Reading a nanobody interface, one candidate at a time

An aspartate carries its negative charge on the face of a helix in our target, a DUF493 domain-containing protein from Deferribacterales. The binder is a 121-residue nanobody. Structures and effects here all come from computation, with nothing measured by experiment.

The target sequence is: MEYPARFTYKMMGDDTESFRDSVNAVFVMKEVLETQERKSSSGKYVSISVTVDVEDYRELRSIYEMISQIEGLKYHL

The starting binder is: DVQLQESGGGSVQAGGSLTLSCTASGLTSRNVVLGWYRQAPGKERELIATIFSNGLAQYKDSVQGRFIITRDNTGDNTKSTVTLQMNRLKPEDTAVYYCNTVRSSREPDTWGQGTRVTVSS

Here is the predicted structure of the unmutated complex.
Amino acid sequence: MEYPARFTYKMMGDDTESFRDSVNAVFVMKEVLETQERKSSSGKYVSISVTVDVEDYRELRSIYEMISQIEGLKYHL
Amino acid sequence: DVQLQESGGGSVQAGGSLTLSCTASGLTSRNVVLGWYRQAPGKERELIATIFSNGLAQYKDSVQGRFIITRDNTGDNTKSTVTLQMNRLKPEDTAVYYCNTVRSSREPDTWGQGTRVTVSS
């Protein structure tokens, strides 16, 4: 993959303010290009997609590591 | 209620170093993201560094490579100690420094007294 690259992180977790705050904290220091939210049909979960430019593979991995620490996370791509 | 106590500020000449410390108590969990903010004279408070419970950190470009945030979660789940090692200080780093939780959708409601850092040229 050539860098810088535009990448979209997709995270699914509990539909709570705490989960949203945790997602926001991962990206607080980056310029966020796009954010999308989609609630699950049950209403229990939310999918949040965040698009940013990543400078290199190290940054791409670092963001994934931060995402993995999010309380309430069920799934991420 | 979250309680914050900052320390370690002082006066240094440009090029010098300082280490700031913060005791955060009353936290809802050890997994909350913590950070350092600063407020220069006549300016709004700005977030300059964040740290996750596992020690991963993010920095504003203006301090990247010069400041190091670290975190110690020893003790109970409601307390953390956060440290900011500041190196190669510049006059524009002059500010009152605060620690707090990080919630990008809104600022925290409660703040400590902060700790003053003055960098002279």

Numbering runs sequentially along each chain, without an antibody scheme. That aspartate is the target's Asp21, and the binder meets it with Arg103 and Ser105 of CDR3. CDR2 lies against the target's Val26, Met66 and Gln69, while the binder's framework residue Leu47 rests on the target's Val28 and Met29. Each candidate makes substitutions in the baseline, the best binder so far, and is compared with it.

With Ser29→Pro and Tyr59→Leu, does the binder become less sticky toward the target? No, it is predicted to be about equally sticky. Position 29 trades a glancing touch on the target's Glu71 for one on Ser18, and position 59 still only brushes the target's Met29. Neither seems to have much to lose, and the baseline stays.

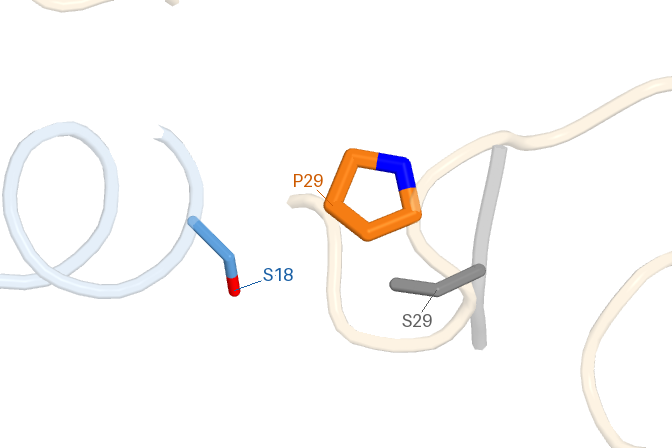
Ser29→Pro is shown by the target's Ser18, with the old binder laid onto the new pose, the old side chain gray, the new one orange and the target's residues blue. In every panel, a dashed line is a polar contact in that particular model; the text follows the consensus of the predictions, so the two can differ.

How would binding shift if the binder took on Asn31→His, Leu56→Gly and Ser104→Val? It would likely weaken, in the model. His31 lacks the asparagine's hydrogen bond to the target's Glu71, and glycine has no side chain to replace the leucine's packing on the target's Glu65 and Met66. Val104 keeps its packing and adds a backbone hydrogen bond to the target's Asp21, apparently too little to compensate.

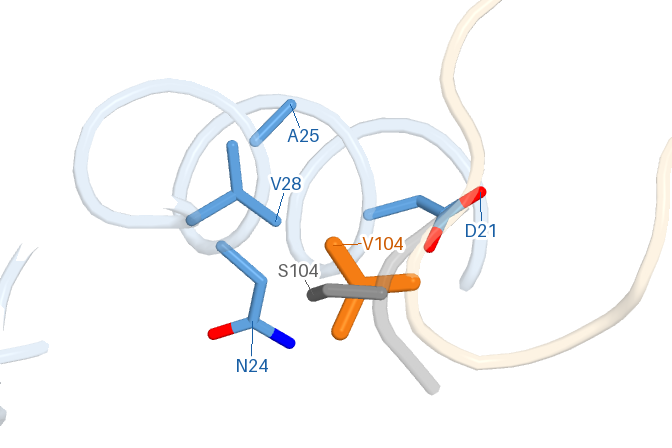
Ser104→Val is shown with the target's Asp21, Asn24, Ala25 and Val28.

Would Gln58→Phe, Arg103→Lys and Ser104→Ala strengthen the binder's grip? No, the predicted grip weakens. The model cannot place this candidate reliably, so its contacts offer no explanation. Phenylalanine cannot repeat the glutamine's hydrogen bond to the backbone of the target's Val26, and lysine may pair with the target's Asp21 less well than arginine, but these are guesses.

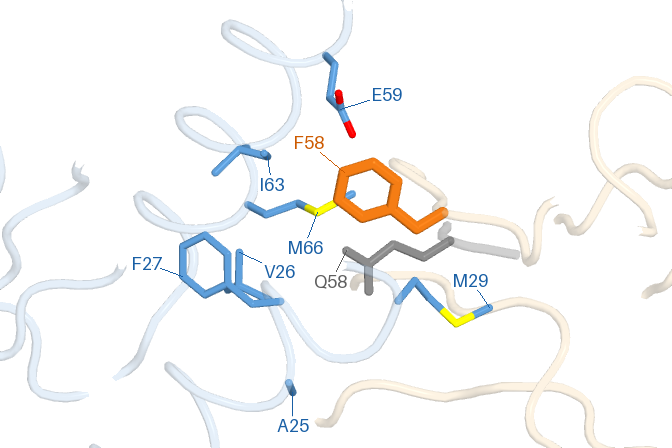
Gln58→Phe is shown with target residues including Val26, Met29 and Met66.

Could Phe52→Pro, Arg103→Pro and Arg106→Leu weaken the interaction? Yes, it is predicted to weaken greatly, and again the pose is uncertain. The candidate gives up a ring that rests on the target's Val26 and Met66, the salt bridge to its Asp21 and a faint touch on its Glu17. The prolines may also distort the binder's backbone.

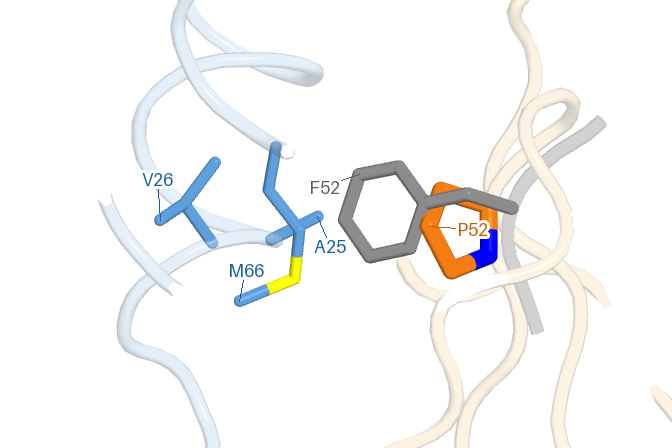
Phe52→Pro is shown with the target's Ala25, Val26 and Met66.

Suppose Gln58→Val is introduced alone: what happens to binding? Predicted binding decreases. Valine still lies against the target's Met29 and Met66 but cannot hydrogen-bond to its Val26 backbone. The binder's Ser104 also moves from the target's Val28 toward Asp21. In this baseline, the lost bond seems to go unrepaid.

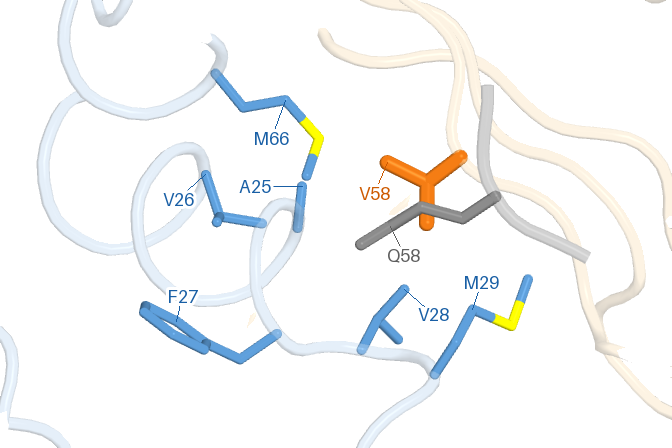
Gln58→Val is shown with target residues including Val26, Met29 and Met66.

With Leu56→Ala, Gln58→Asn and Ser105→Val, does the binder become less sticky? Yes, it is modelled as less sticky. Asn58 preserves the bond to the target's Val26 backbone but no longer packs on Met29. Ala56 falls out of steady contact, and Val105 lacks the hydroxyl that bonded to the target's Asp21. These losses seem to outweigh new hydrogen bonds from the binder's Arg103 and Ser104.

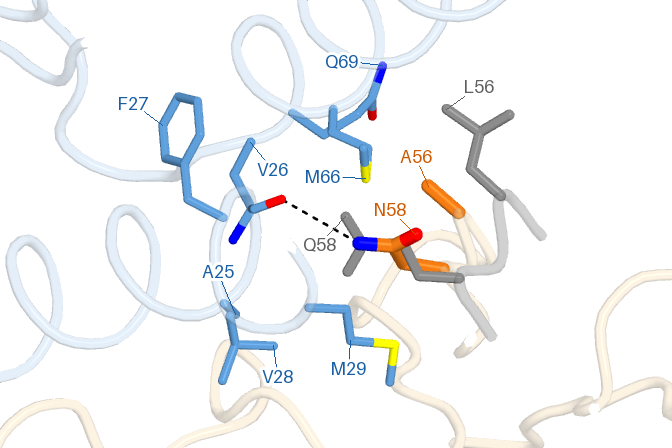
Gln58→Asn and Leu56→Ala are shown with target residues including Val26, Met29, Met66 and Gln69.

How would binding shift with Ser29→Tyr and Ser104→His? It is expected to strengthen. Where Ser29 only grazed the target, tyrosine packs on the target's Ser18 and hydrogen-bonds to Asp21. Ser104 lay on the target's Asn24 and Val28, whereas histidine covers Arg20, Asp21 and Asn24 and bonds to Asp21 through both side chain and backbone. Rings bearing polar groups plausibly suit this polar helix face, though their shares cannot be separated here. This candidate becomes the baseline.

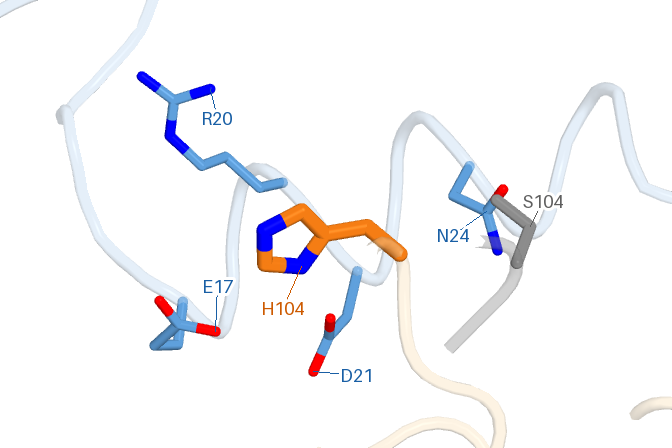
Ser104→His is shown with the target's Glu17, Arg20, Asp21 and Asn24, the old binder laid onto the new pose.

Would Tyr29→Ser, Leu56→Ile and His104→Leu strengthen the grip? No, the computed grip weakens. Ile56 keeps contact with the target's Met66 and adds Glu65, but positions 29 and 104 both let go of the target's Asp21. Ser29 bonds to the target's Glu71 instead, and Leu104, with no polar side-chain atoms, settles on Asn24 and Val28. New polar contacts from the binder's Ser105 and Arg106 apparently fall short.

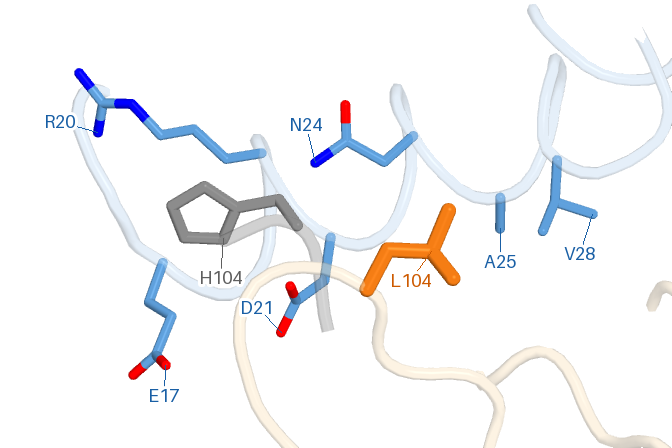
His104→Leu is shown with target residues including Asp21, Asn24 and Val28.

Could Val32→Asn, Phe52→Leu and Asn54→Thr weaken the interaction? Unlikely; the prediction is that they strengthen it. The altered positions do not explain why: position 32 has no steady contact, Leu52 loses the ring's packing on the target's Ala25 and Val26, and Thr54 loses a hydrogen bond to its Gln69. Elsewhere, the binder's Val33 now packs on the target's Asp21, and His104 shifts a hydrogen bond from Asp21 to the target's Glu17, so the binder may seat better overall. All three substitutions enter the baseline.

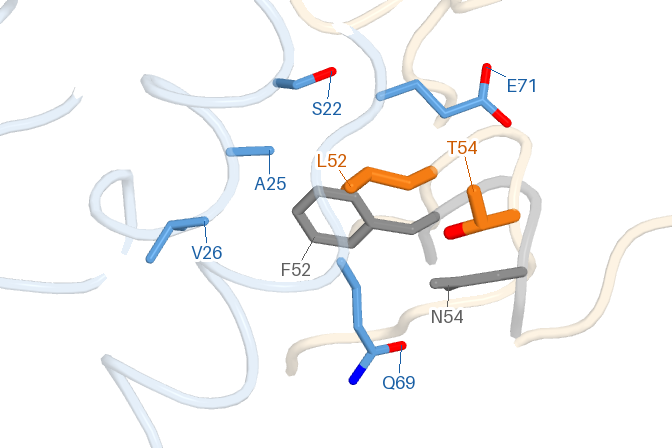
Phe52→Leu and Asn54→Thr are shown with the target's Ser22, Ala25, Val26, Gln69 and Glu71.

If Tyr29→Arg, Asn31→Asp and Ser53→Asn are introduced, what happens to binding? It decreases in the model. Arg29 merely skims the target's Ser18 and misses Asp21 despite its favorable charge. Asp31 loses the bond to the target's Glu71, perhaps through like-charge repulsion, although Asn53 gains one. The binder's Arg103 also loses its salt bridges to the target's Glu17 and Asp21.

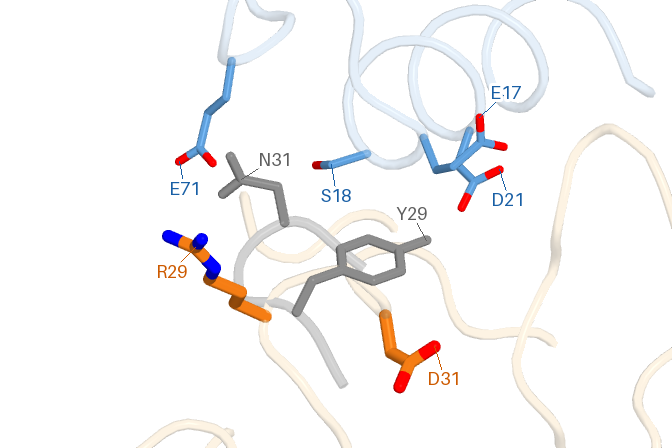
Tyr29→Arg and Asn31→Asp are shown with the target's Glu17, Ser18, Asp21 and Glu71.

With Asn31→Gln, Leu56→Ile and His104→Lys, does the binder become less sticky? Yes, it is predicted to be far less sticky. Ile56 packs much as leucine does, while Gln31 touches the target's Glu71 without the hydrogen bond. Lys104 leaves the target's Glu17, Arg20 and Asp21 for a salt bridge with Glu37, and the binder's Arg103 loses both its salt bridges. The new charge pair seems a poor trade for that hold on the helix.

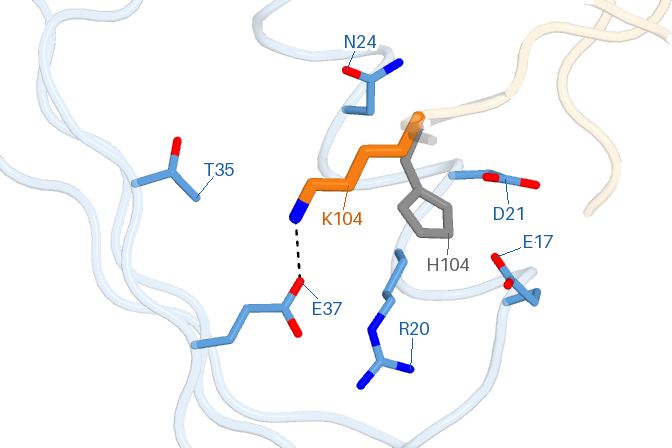
His104→Lys is shown with target residues including Glu17, Asp21, Asn24 and Glu37.

How would binding shift with His104→Ser alone? It is expected to weaken sharply. Serine still hydrogen-bonds to the target's Asp21 and touches Arg20 and Asn24, but it loses all contact with Glu17 and the packing on Asp21. This single substitution isolates the histidine's contribution, which probably comes from combining a broad ring with the reach to bond to the target's Glu17.

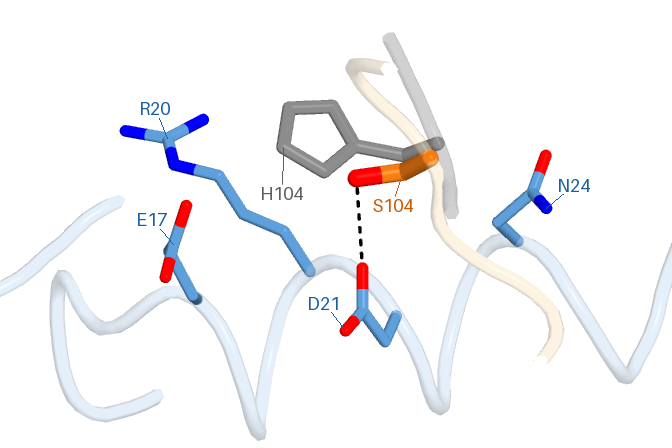
His104→Ser is shown with the target's Glu17, Arg20, Asp21 and Asn24.

Would Thr50→Val, Thr54→Glu and Tyr59→Phe strengthen the grip? No, the modelled grip weakens. Val50 gains packing on the target's Val28, and Phe59 stays as marginal as the tyrosine. Glu54 loses the threonine's light contacts, possibly repelled by the target's Glu71. Farther off, the binder's Arg103 loses its salt bridge to the target's Glu17 and its packing on Asp21.

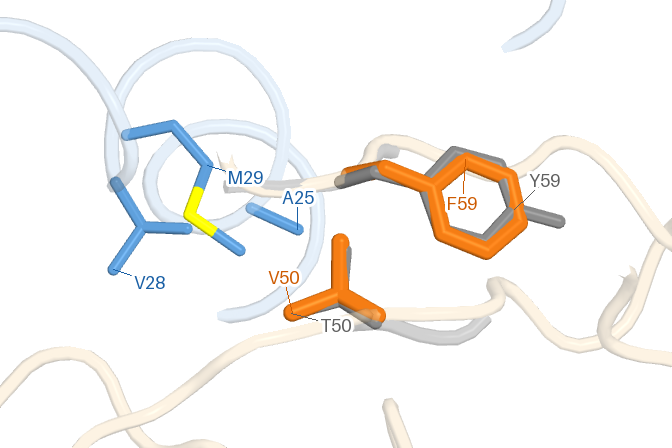
Thr50→Val and Tyr59→Phe are shown with the target's Ala25, Val28 and Met29.

Could Leu52→Phe, Thr54→Gln and Gln58→Asn weaken the interaction? Unlikely; it is computed to stay similar. Phe52 packs more fully on the target's Ser22 and Ala25, and Gln54 bonds to its Gln69 backbone. Asn58 keeps the glutamine's bonds to the target's Ala25 and Val26 backbone but loses packing on Val26. Gains and losses may cancel, and the baseline stays.

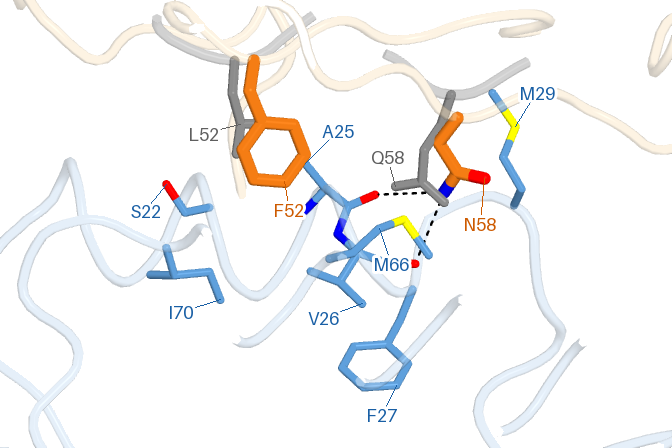
Gln58→Asn and Leu52→Phe are shown with target residues including Ser22, Ala25, Val26 and Met66.

Suppose Gln58→Val is introduced alone into the present baseline: what happens? Predicted binding increases, the opposite of its earlier effect. Valine gives up the backbone hydrogen bonds and touches the target only lightly. This time, however, the binder's Leu52 settles onto the target's Ser22 and Ala25, and its Lys60 onto the target's Met29. A smaller side chain may pay off only when its neighbors can move closer. Val58 joins the baseline.

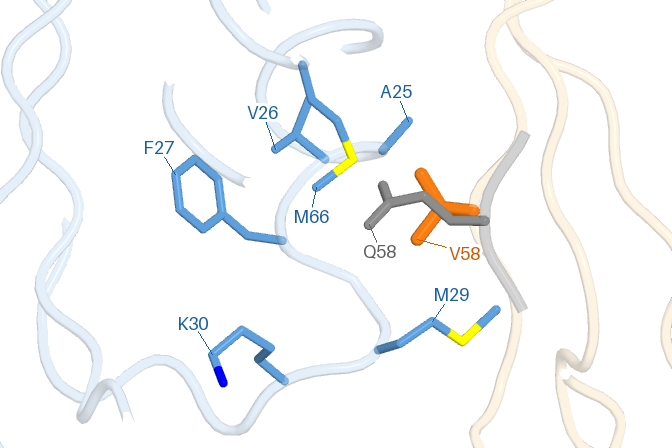
Gln58→Val is shown with target residues including Ala25, Val26, Met29 and Met66.

With Arg30→Asn, Ser53→Arg and Thr54→Asn, does the binder become less sticky? No, it is predicted to become stickier. Asn30 and Arg53 make no steady contact. Asn54, where threonine only brushed the surface, hydrogen-bonds to the target's Gln69 backbone and packs on Glu71. That amide is a plausible source of the gain, though it is not tested alone. All three are kept.

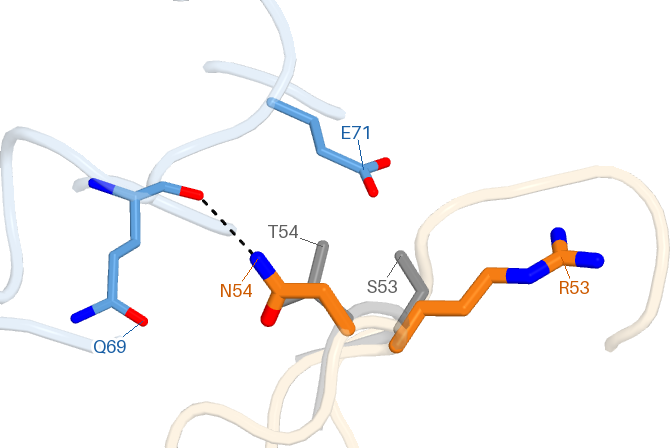
Thr54→Asn and Ser53→Arg are shown with the target's Gln69 and Glu71.

This candidate is the best overall, with a confidently modelled interface and far better predicted binding than the start. It carries Ser29→Tyr, Arg30→Asn, Val32→Asn, Phe52→Leu, Ser53→Arg, Gln58→Val and Ser104→His, with position 54 back at asparagine.

Its sequence is: DVQLQESGGGSVQAGGSLTLSCTASGLTYNNNVLGWYRQAPGKERELIATILRNGLAVYKDSVQGRFIITRDNTGDNTKSTVTLQMNRLKPEDTAVYYCNTVRHSREPDTWGQGTRVTVSS

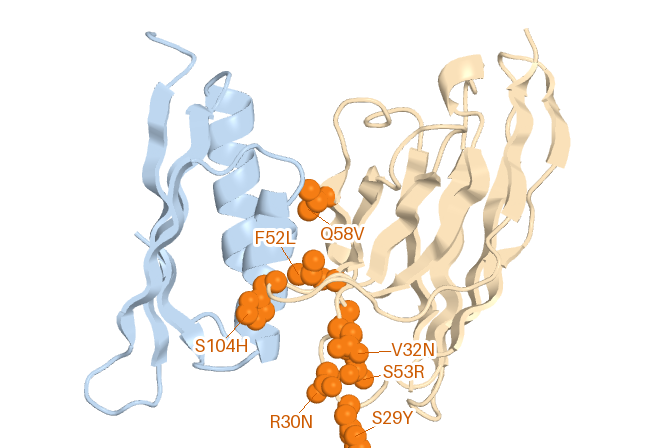
The whole final complex is shown with the target pale blue, the binder pale orange and the side chains that differ from the start as orange spheres.

What does this target want from a binder? The predictions favor a close hold on its Glu17, Arg20, Asp21 and Asn24. Histidine at binder position 104, the best-supported choice, spans all four, and Arg103 supplies a salt bridge to the target's Asp21. Tyr29 arrives with a gain but is not among the final contacts, so its role is less certain.

Around that polar center, the predictions favor nonpolar binder side chains: Val33 over the target's Asp21 and Ala25, Leu47 on Val28 and Met29, Leu52 on Ser22, and Leu56 on Met66 and Gln69. The binder's Lys60 adds packing on the target's Met29. A neutral amide appears to suit binder position 54, while the choice between glutamine and valine at 58 depends on the surrounding residues.

The clearest thing to avoid is shrinking the binder's His104 to serine. On weaker evidence, from combined substitutions, the predictions also disfavor leucine or lysine there, replacing Arg103, trimming Leu56 to glycine or alanine, prolines at 52 and 103, and acidic side chains near the target's Glu71.